# Reading an antibody interface with toxin CcdB, mutation by mutation

The starting design was an antibody Fv modelled against toxin CcdB from Alphaproteobacteria.

Target sequence: MARFDVHRDRDGSLLLDVQTDSLPYLAIRLMVPLFAIEVAPHPLIATLNPVFQFAGGEVAMMTQYAGAVPQKVLGPVLGSLAAEACAIGRALDMLITGI

Starting design: VH: EVKLHQSGAELVNPGASVKISCKAPGYLIKSNVIEWVKQRPGHGLEWIGEIIRRINLKNYNEKFKDKATFTADTSSNTAYMQLSSLTSDDSAVYYCAKGMFDYWGQGTTVTVSS VL: DIELTQSPSSMYASLGERVTITCKASQDINGKLNWFQQKPGKSPKTLIYHADDLADGVPSRFSGSGSGQDYSLIISSLEFEDMGIYYCLQGGRLPLTFGGGTKLELK

Co-folded model of the target and the binder:
């Protein structure tokens, strides 16, 4: 389990793990849904909802839908968005602090 | 008990292909993840892969990447697995299941003969 | 790939006995382990989700426990209908992998 891993849930929805790797022992992970760009709610707010390439398509990070998920109920890891760490960090900062 | 419906048993020649269907009934309409599993006598269960229909993503076990091809028909709520270039090692019972394995198909027996 | 090692590979038990089947993962799977029962000629049936969550319709004599790499399925008082083969599955990393199975037979 690592920060920036992308999981699927039981229904095939994508969840981005945004929790620090410094807290691996917590049973709960902070997760942010990734929506396929074609079905994402509009309008997207550029810094808050960055768009990434994942699995051959574009996904929007729905930062305002962040939620706590028990680690054991997360589905398998499908990939990682670690290369997008800066954009993910800015999205979270915008949600939490407004900067 | 069994909630997913699979196509019937197949007896096929080596080198041929077979296409197995897996239909979820209407009350399981939220099934966007379909898993495929192989069971040979004495060999237990092997995960072949999955299709995530919502994002058209297919994850194959590397062992089966050149053997199995997943497709889906959204209008009929049916998923398919095609097995190609069949050999005797492909003789098995094949199952589909939902993404939590909470519902399984009844199994499709494929027998590869000479 | 994550290997799952089930123990024992087979066992005999008497009606009413407490039965424990173990599943050891080659690395931490964070409780993402399911247990299945399969009777001859039938599809597998899920008993336990997420290490310890009992599936709907499964008798309460079944329970699961464990964390990290070490997991157990427990049948508190064996009944005749519990004969069959039991499998564990890890759902945390692709490829998903099953244990080798534990055959449970009446003594």
């Amino acid at each position: 389990m690592a920060r920036f891993d992308v999981h699927r849930d039981r229904d095939g929805s994508l969840l981005l793990d945004v929790q620090t790797d410094s807290l691996p022992y917590l049973a709960i992970r902070l997760m942010v849904p990734l929506f396929a760009i074609e079905v994402a709610p509009h309008p997207l707010i550029a810094t808050l909802n960055p768009v990434f390439q994942f699995a051959g398509g574009e996904v929007a990070m729905m930062t305002q839908y962040a939620g706590a998920v028990p680690q054991k109920v997360l589905g398998p890891v499908l990939g990682s968005l670690a290369a997008e760490a800066c954009a993910i960090g800015r999205a979270l900062d915008m949600l939490i602090t407004g900067i | 008990e069994v909630k997913l419906h699979q196509s019937g048993a197949e007896l096929v020649n080596p080198g041929a292909s077979v296409k197995i269907s897996c239909k979820a009934p209407g009350y399981l309409i939220k099934s966007n993840v379909i898993e495929w599993v192989k069971q040979r006598p004495g060999h237990g269960l092997e995960w072949i892969g999955e299709i995530i229909r919502r994002i058209n993503l297919k994850n194959y076990n590397e062992k089966f990447k050149d053997k199995a091809t997943f497709t889906a028909d959204t209008s009929s709520n049916t998923a398919y697995m095609q097995l190609s270039s069949l050999t005797s090692d492909d003789s098995a019972v094949y199952y589909c299941a939902k993404g939590m394995f909470d519902y399984w198909g009844q199994g499709t027996t494929v027998t590869v003969s000479s | 790939d994550i290997e799952l090692t089930q123990s024992p590979s087979s066992m005999y038990a008497s009606l009413g006995e407490r039965v424990t089947i173990t599943c050891k993962a080659s690395q931490d799977i964070n409780g993402k382990l399911n247990w299945f029962q399969q009777k001859p000629g039938k599809s597998p049936k899920t008993l336990i989700y997420h290490a310890d969550d009992l599936a709907d319709g499964v008798p309460s004599r079944f329970s699961g426990s464990g964390s990290g790499q070490d997991y157990s399925l427990i049948i508190s008082s064996l009944e005749f209908e519990d004969m069959g083969i039991y499998y564990c599955l890890q759902g945390g990393r692709l490829p998903l992998t099953f244990g080798g199975g534990t055959k449970l037979e009446l003594k």

Binder residues carry H: for the heavy chain or L: for the light, numbered sequentially along each chain. Unprefixed residues belong to the target.

The heavy chain sat around Arg8, forming salt bridges through H:Glu35 and H:Glu50, and reached Arg10, Leu14 and Ala55. The light chain covered the helical stretch from Gln71 to Val73 and extended to Pro76 on the following strand.

Every structure and outcome here was computed, with nothing measured in an assay. Each candidate was built on the current lead, the best design up to that point, and compared with it.

## 1. L:Lys32 to Glu and L:Asp52 to Ala

L:Lys32 lay against Lys72 and Leu74, while L:Asp52 formed a salt bridge with Lys72. The model predicted greatly impaired binding, and the starting design stayed.

L:Glu32 only grazed the target, and L:Ala52 had no lasting contact. The lost bridge may have mattered, as may placing an acid near backbone carbonyls at the helix's end, but the pairing left the cause unresolved.

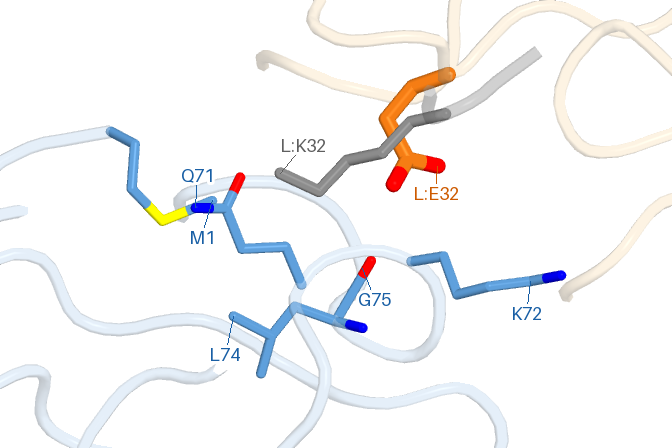
L:Lys32 to Glu near Gln71, Lys72 and Leu74, with the old side chain gray, the new one orange and target residues blue. Only one of the repeated predictions is pictured each time, with dashes for its possible hydrogen bonds; the text counts only contacts that most of the models share.

## 2. L:Asn30 to Tyr and L:Gly92 to Trp

L:Asn30 hydrogen-bonded to Gln71, and L:Gly92 skimmed the strand from Gly75 to Val77. Placed in the current lead, the pair shifted predicted binding favorably, and both were kept.

L:Tyr30 rested on Met1 and hydrogen-bonded to its backbone. L:Trp92 covered Met1, His7 and Val77, making a backbone-to-backbone hydrogen bond with Val77. Nearby, L:Lys32 gained hydrogen bonds to the target's backbone, and L:Arg93 a salt bridge with Asp5. The rings plausibly buried surface that the smaller residues had left open.

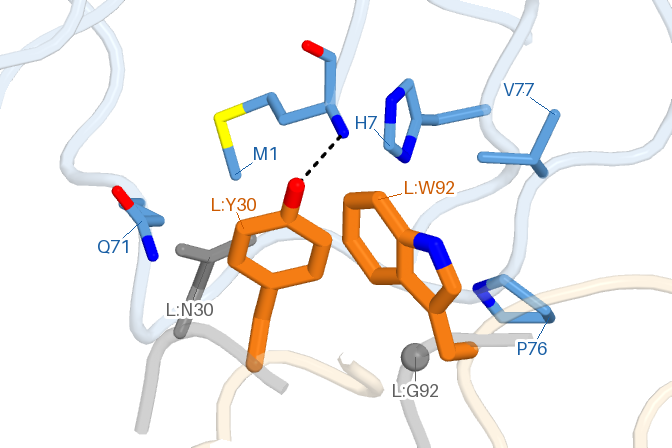
L:Asn30 to Tyr and L:Gly92 to Trp beside Met1, His7, Gln71 and Val77.

## 3. H:Ile55 to Trp and L:Asp53 to Ser

H:Ile55 touched Leu14, and L:Asp53 was salt-bridged to Lys72. This variant's computed engagement faded, so it was dropped.

H:Trp55 spread across Leu14, Phe35, Ala36 and Val59 and hydrogen-bonded to the Gly12 backbone, while L:Ser53 hardly reached Lys72. Either the extra packing failed to repay the lost charge pairing, or the bulky ring carried its own cost.

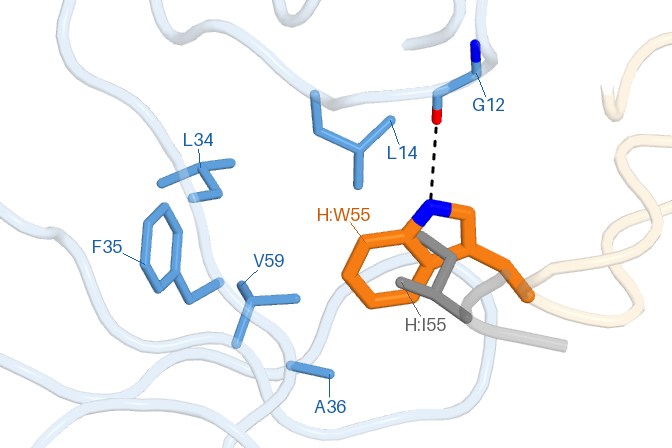
H:Ile55 to Trp among Gly12, Leu14, Phe35, Ala36 and Val59.

## 4. L:Tyr30 to Gln

L:Tyr30 held Met1 through packing and a hydrogen bond. The model reported essentially unaltered binding, and tyrosine stayed.

L:Gln30 hydrogen-bonded to Gln71 instead, much as the original asparagine had. The ring's contact with Met1 thus seemed dispensable in this lead.

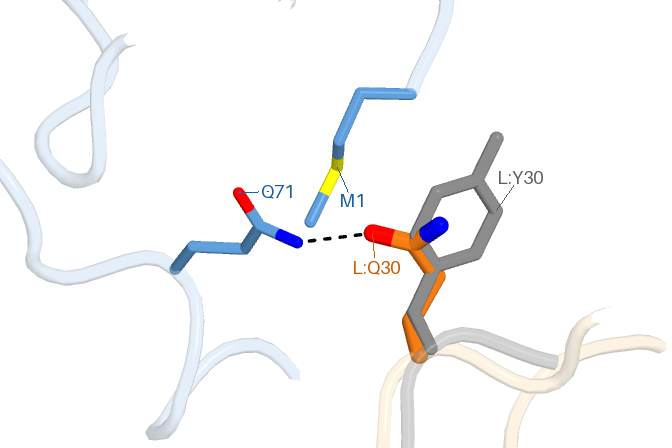
L:Tyr30 to Gln near Met1 and Gln71.

## 5. L:Gly91 to Phe

L:Gly91 brushed Gly75 and Pro76. Phenylalanine left predicted binding about where it was and was not adopted.

The ring only skirted Leu74, Gly75 and Pro76, although L:Leu96 settled against Pro76 and L:His50 bonded to the Lys72 backbone. The added bulk apparently found little to bury.

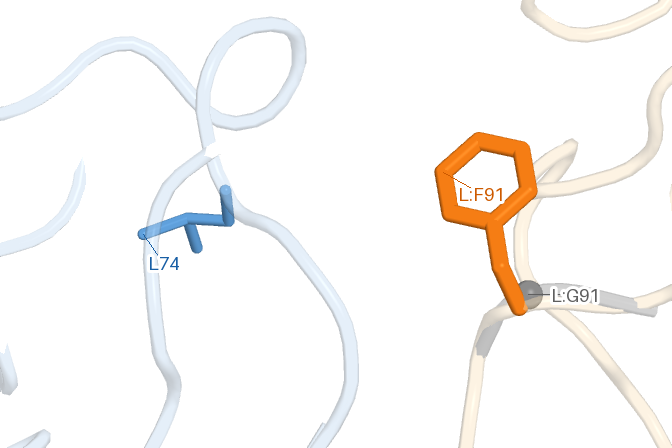
L:Gly91 to Phe near Leu74.

## 6. H:Val33 to Lys and L:Leu94 to Tyr

H:Val33 leaned on Arg8, and L:Leu94 on Pro76 and Leu78. The variant's modelled engagement weakened, and it was set aside.

L:Tyr94 retained that packing and added a backbone hydrogen bond with Val77. H:Lys33 lay against Arg10, however, and both H:Glu35 and H:Glu50 lost their bridges to Arg8. A new positive charge may have disrupted that acidic cradle, though lysine was not tested alone.

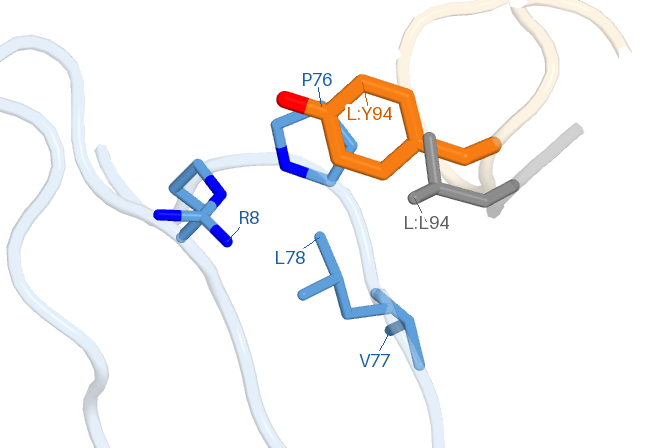
L:Leu94 to Tyr with Pro76, Val77, Leu78 and Arg8.

## 7. L:Lys32 to Leu and L:Leu96 to Val

L:Lys32 hydrogen-bonded to the backbone of Gln71, Lys72 and Leu74, while L:Leu96 lightly touched Pro76. The prediction was impaired binding, so neither mutation was kept.

L:Leu32 packed against Gly75, and L:Val96 made no consistent contact. Leucine's side chain cannot donate hydrogen bonds to carbonyls at a helix's end, a plausible cost, though shortening L:Leu96 may have contributed.

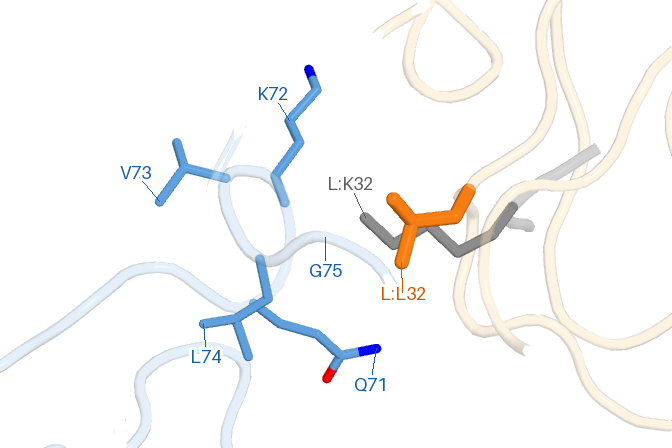
L:Lys32 to Leu beside the stretch from Gln71 to Gly75.

## 8. L:Arg93 to Met

L:Arg93 paired with Asp5 and lay against Val77. In the current lead, methionine left computed binding roughly unchanged and was not retained.

L:Met93 gave up the salt bridge and merely grazed Pro76 and Val77. The bridge apparently added little, perhaps because water competed for both charges.

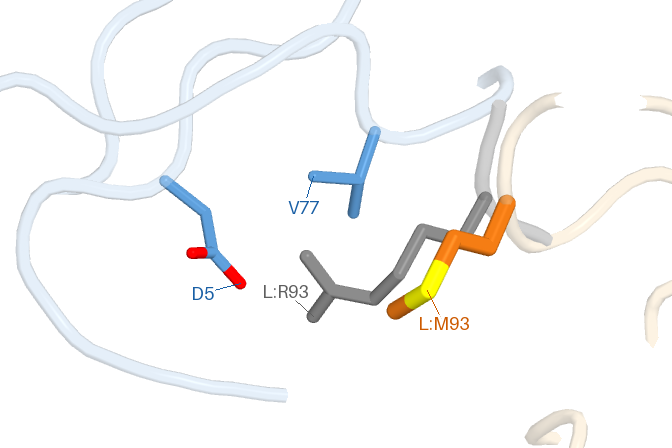
L:Arg93 to Met near Asp5 and Val77.

## 9. L:Lys32 to Arg and L:Trp92 to Gly

L:Lys32 bonded to the backbone around the helix's end, and L:Trp92 covered Met1, His7 and Val77. Predicted engagement remained about steady, and the lead stood.

L:Arg32 kept hydrogen bonds to Gln71 and Leu74 and packed against Lys72 and Leu74. L:Gly92 surrendered the ring's contacts, and L:Arg93 let go of Asp5 and Val77. Arginine may have offset those losses, or tryptophan mattered less than its footprint suggested.

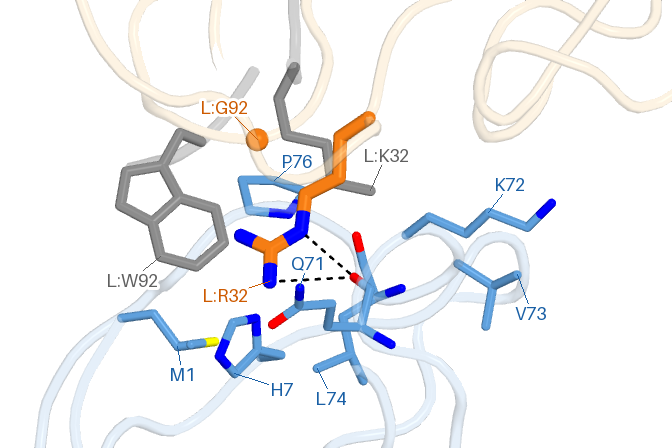
L:Lys32 to Arg and L:Trp92 to Gly with Met1, His7, Gln71, Lys72 and Leu74.

## 10. H:Leu57 to Met and H:Lys58 to Pro

H:Leu57 touched Ala55, while H:Lys58 had no regular target contact. The model indicated improved binding, and the pair joined the current lead.

H:Met57 still met Ala55, and H:Pro58 stayed off the target, so the contacts did not explain the gain. Proline may have stiffened CDR-H2, or flexible methionine may have fitted more comfortably.

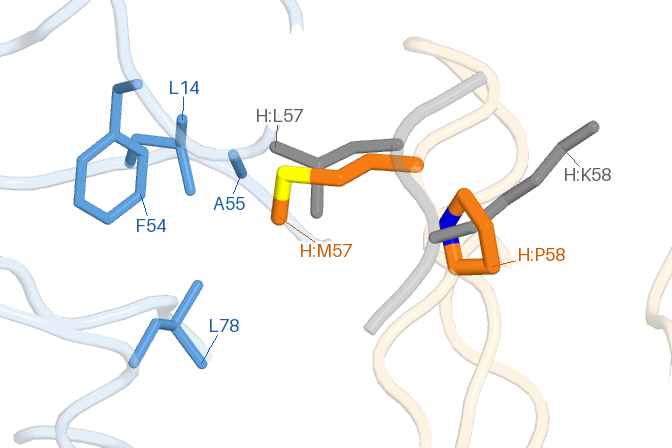
H:Leu57 to Met and H:Lys58 to Pro near Leu14, Phe54, Ala55 and Leu78.

## 11. L:Tyr30 to Phe

L:Tyr30 packed against Met1 and Gln71 and hydrogen-bonded to the Met1 backbone. Removing its hydroxyl left predicted binding much as it was, so tyrosine remained.

L:Phe30 still rested on Met1 but lacked the hydrogen bond. As with glutamine earlier, that bond appeared optional.

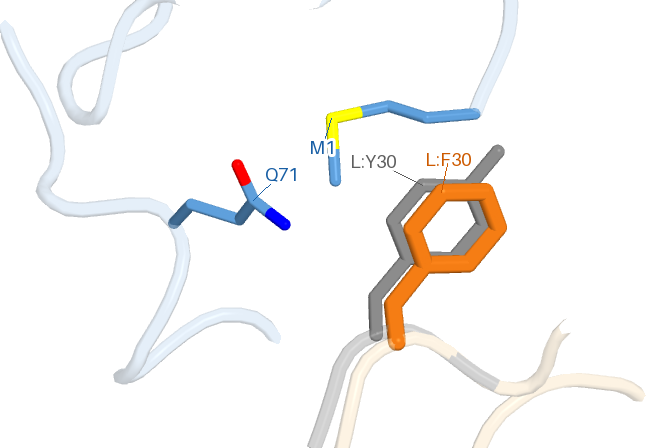
L:Tyr30 to Phe beside Met1 and Gln71.

## 12. L:Leu94 to Ile

L:Leu94 lay against Pro76 and Leu78 and by now shared a backbone hydrogen bond with Val77. The isoleucine variant's computed engagement intensified, making it the current lead.

L:Ile94 kept the Val77 bond and Leu78 packing but no longer packed against Pro76. No added contact explained the gain. Beta-branched residues favor extended backbones, which might have helped this segment align with the target's strand.

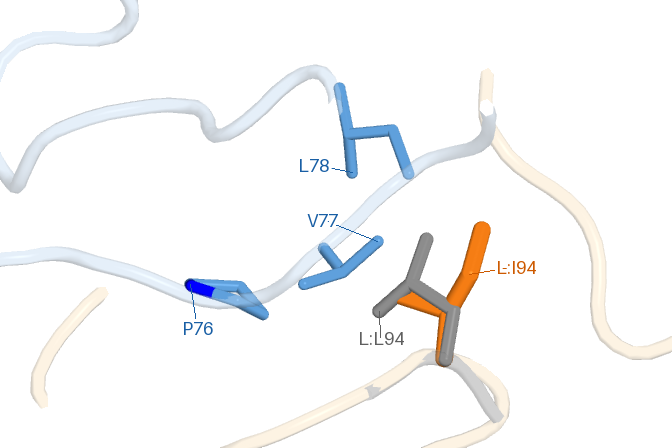
L:Leu94 to Ile alongside Pro76, Val77 and Leu78.

## 13. H:Ser31 to Pro

H:Ser31, in CDR-H1, had no stable target contact. The model returned essentially unaltered binding, and serine stayed.

H:Pro31 did not engage the target either, and any stiffening of this loop brought no evident benefit.

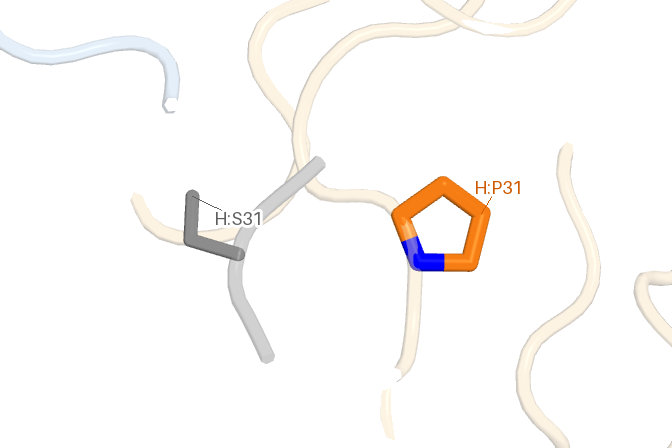
H:Ser31 to Pro, with the old binder overlaid on the new pose and no target residue close enough to draw.

## 14. H:Ile52 to Leu and L:Arg93 to Tyr

H:Ile52 packed against Arg8 and Gly12, while L:Arg93 contacted Asp5 and Val77. Together, the mutations shifted predicted binding unfavorably and were discarded.

H:Leu52 kept the same partners, and L:Tyr93 traded the Asp5 bridge for a hydrogen bond to the Met1 backbone. Meanwhile, L:Ile94 lost its bond to Val77, and L:Lys32 its bond to Gln71. Since methionine had shed the bridge harmlessly, these disturbed backbone contacts seemed a likelier cause, though either mutation could have been responsible.

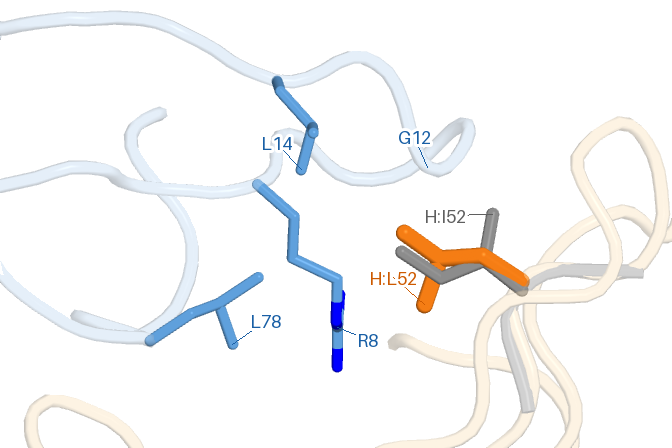
H:Ile52 to Leu among Arg8, Gly12, Leu14 and Leu78.

## 15. H:Ser31 to Asp and L:Gly91 to Leu

H:Ser31 stood clear of the target, and L:Gly91 skimmed Gly75 and Pro76. Modelled engagement held roughly steady, and the lead was unchanged.

H:Asp31 came near the like-charged Asp11, while H:Arg54 gained a hydrogen bond to Ser13. L:Leu91, like phenylalanine before it, scarcely met the strand. These effects were presumably small or offsetting.

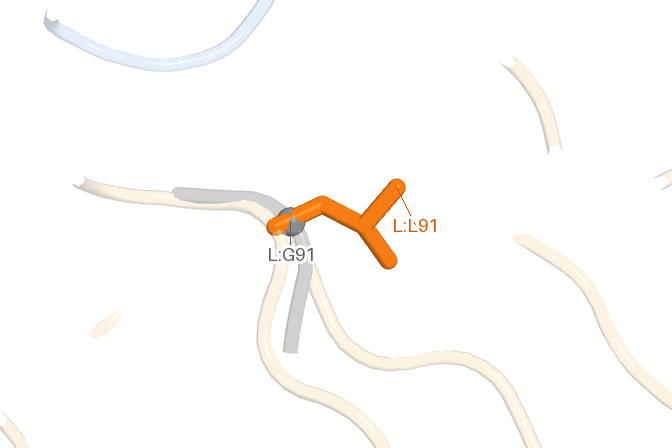
L:Gly91 to Leu, with no target residue near enough to draw.

## 16. H:Ser31 to Thr and L:Asp52 to Asn

H:Ser31 lacked a target partner, whereas L:Asp52 bridged to Lys72. The model predicted about the same binding, and neither mutation was carried forward.

Neither new residue held a lasting contact. This bridge seemed expendable with L:Asp53 still present, which pointed toward L:Glu32 as the larger problem in candidate 1, although alanine and asparagine need not behave alike.

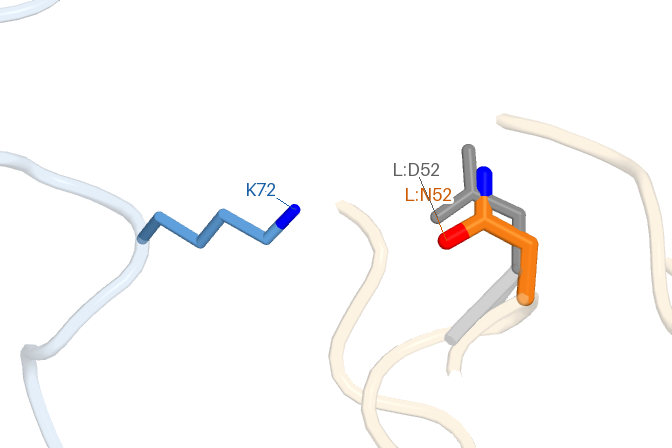
L:Asp52 to Asn near Lys72.

## The final design

Candidate 12 was the best overall, with a confidently modelled interface and far better predicted binding than the start. It carried L:Asn30 to Tyr, L:Gly92 to Trp, L:Leu94 to Ile, H:Leu57 to Met and H:Lys58 to Pro.

Final design: VH: EVKLHQSGAELVNPGASVKISCKAPGYLIKSNVIEWVKQRPGHGLEWIGEIIRRINMPNYNEKFKDKATFTADTSSNTAYMQLSSLTSDDSAVYYCAKGMFDYWGQGTTVTVSS VL: DIELTQSPSSMYASLGERVTITCKASQDIYGKLNWFQQKPGKSPKTLIYHADDLADGVPSRFSGSGSGQDYSLIISSLEFEDMGIYYCLQGWRIPLTFGGGTKLELK

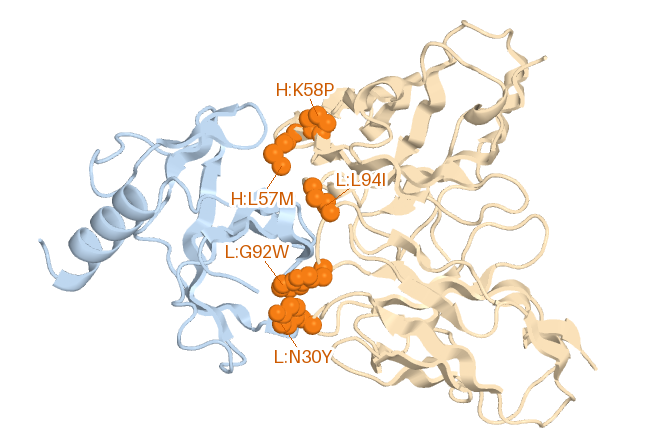
The whole final complex, with the target pale blue, the binder pale orange and side chains that differ from the start as orange spheres.

## What CcdB wants from a binder

The predictions favored an acidic cradle for Arg8, formed by H:Glu35 and H:Glu50 and flanked by nonpolar H:Val33 and H:Ile52. At the helix's end, they favored a long, positive hydrogen-bond donor such as L:Lys32, with L:Asp53 near Lys72. Along the strand, they favored L:Ile94 packing against Leu78 while its backbone bonded to Val77.

L:Tyr30 with L:Trp92 helped as a pair, as did H:Met57 with H:Pro58, though neither aromatic proved indispensable. H:Ser31 and L:Gly91 tolerated substitution without gain, and the salt bridges from L:Asp52 and L:Arg93 each looked optional.

The predictions argued against an acidic or hydrophobic replacement for L:Lys32, a positive charge beside the Arg8 cradle, and trading the L:Asp53 bridge for bulk elsewhere. Each of those warnings came from paired mutations and so remained an inference.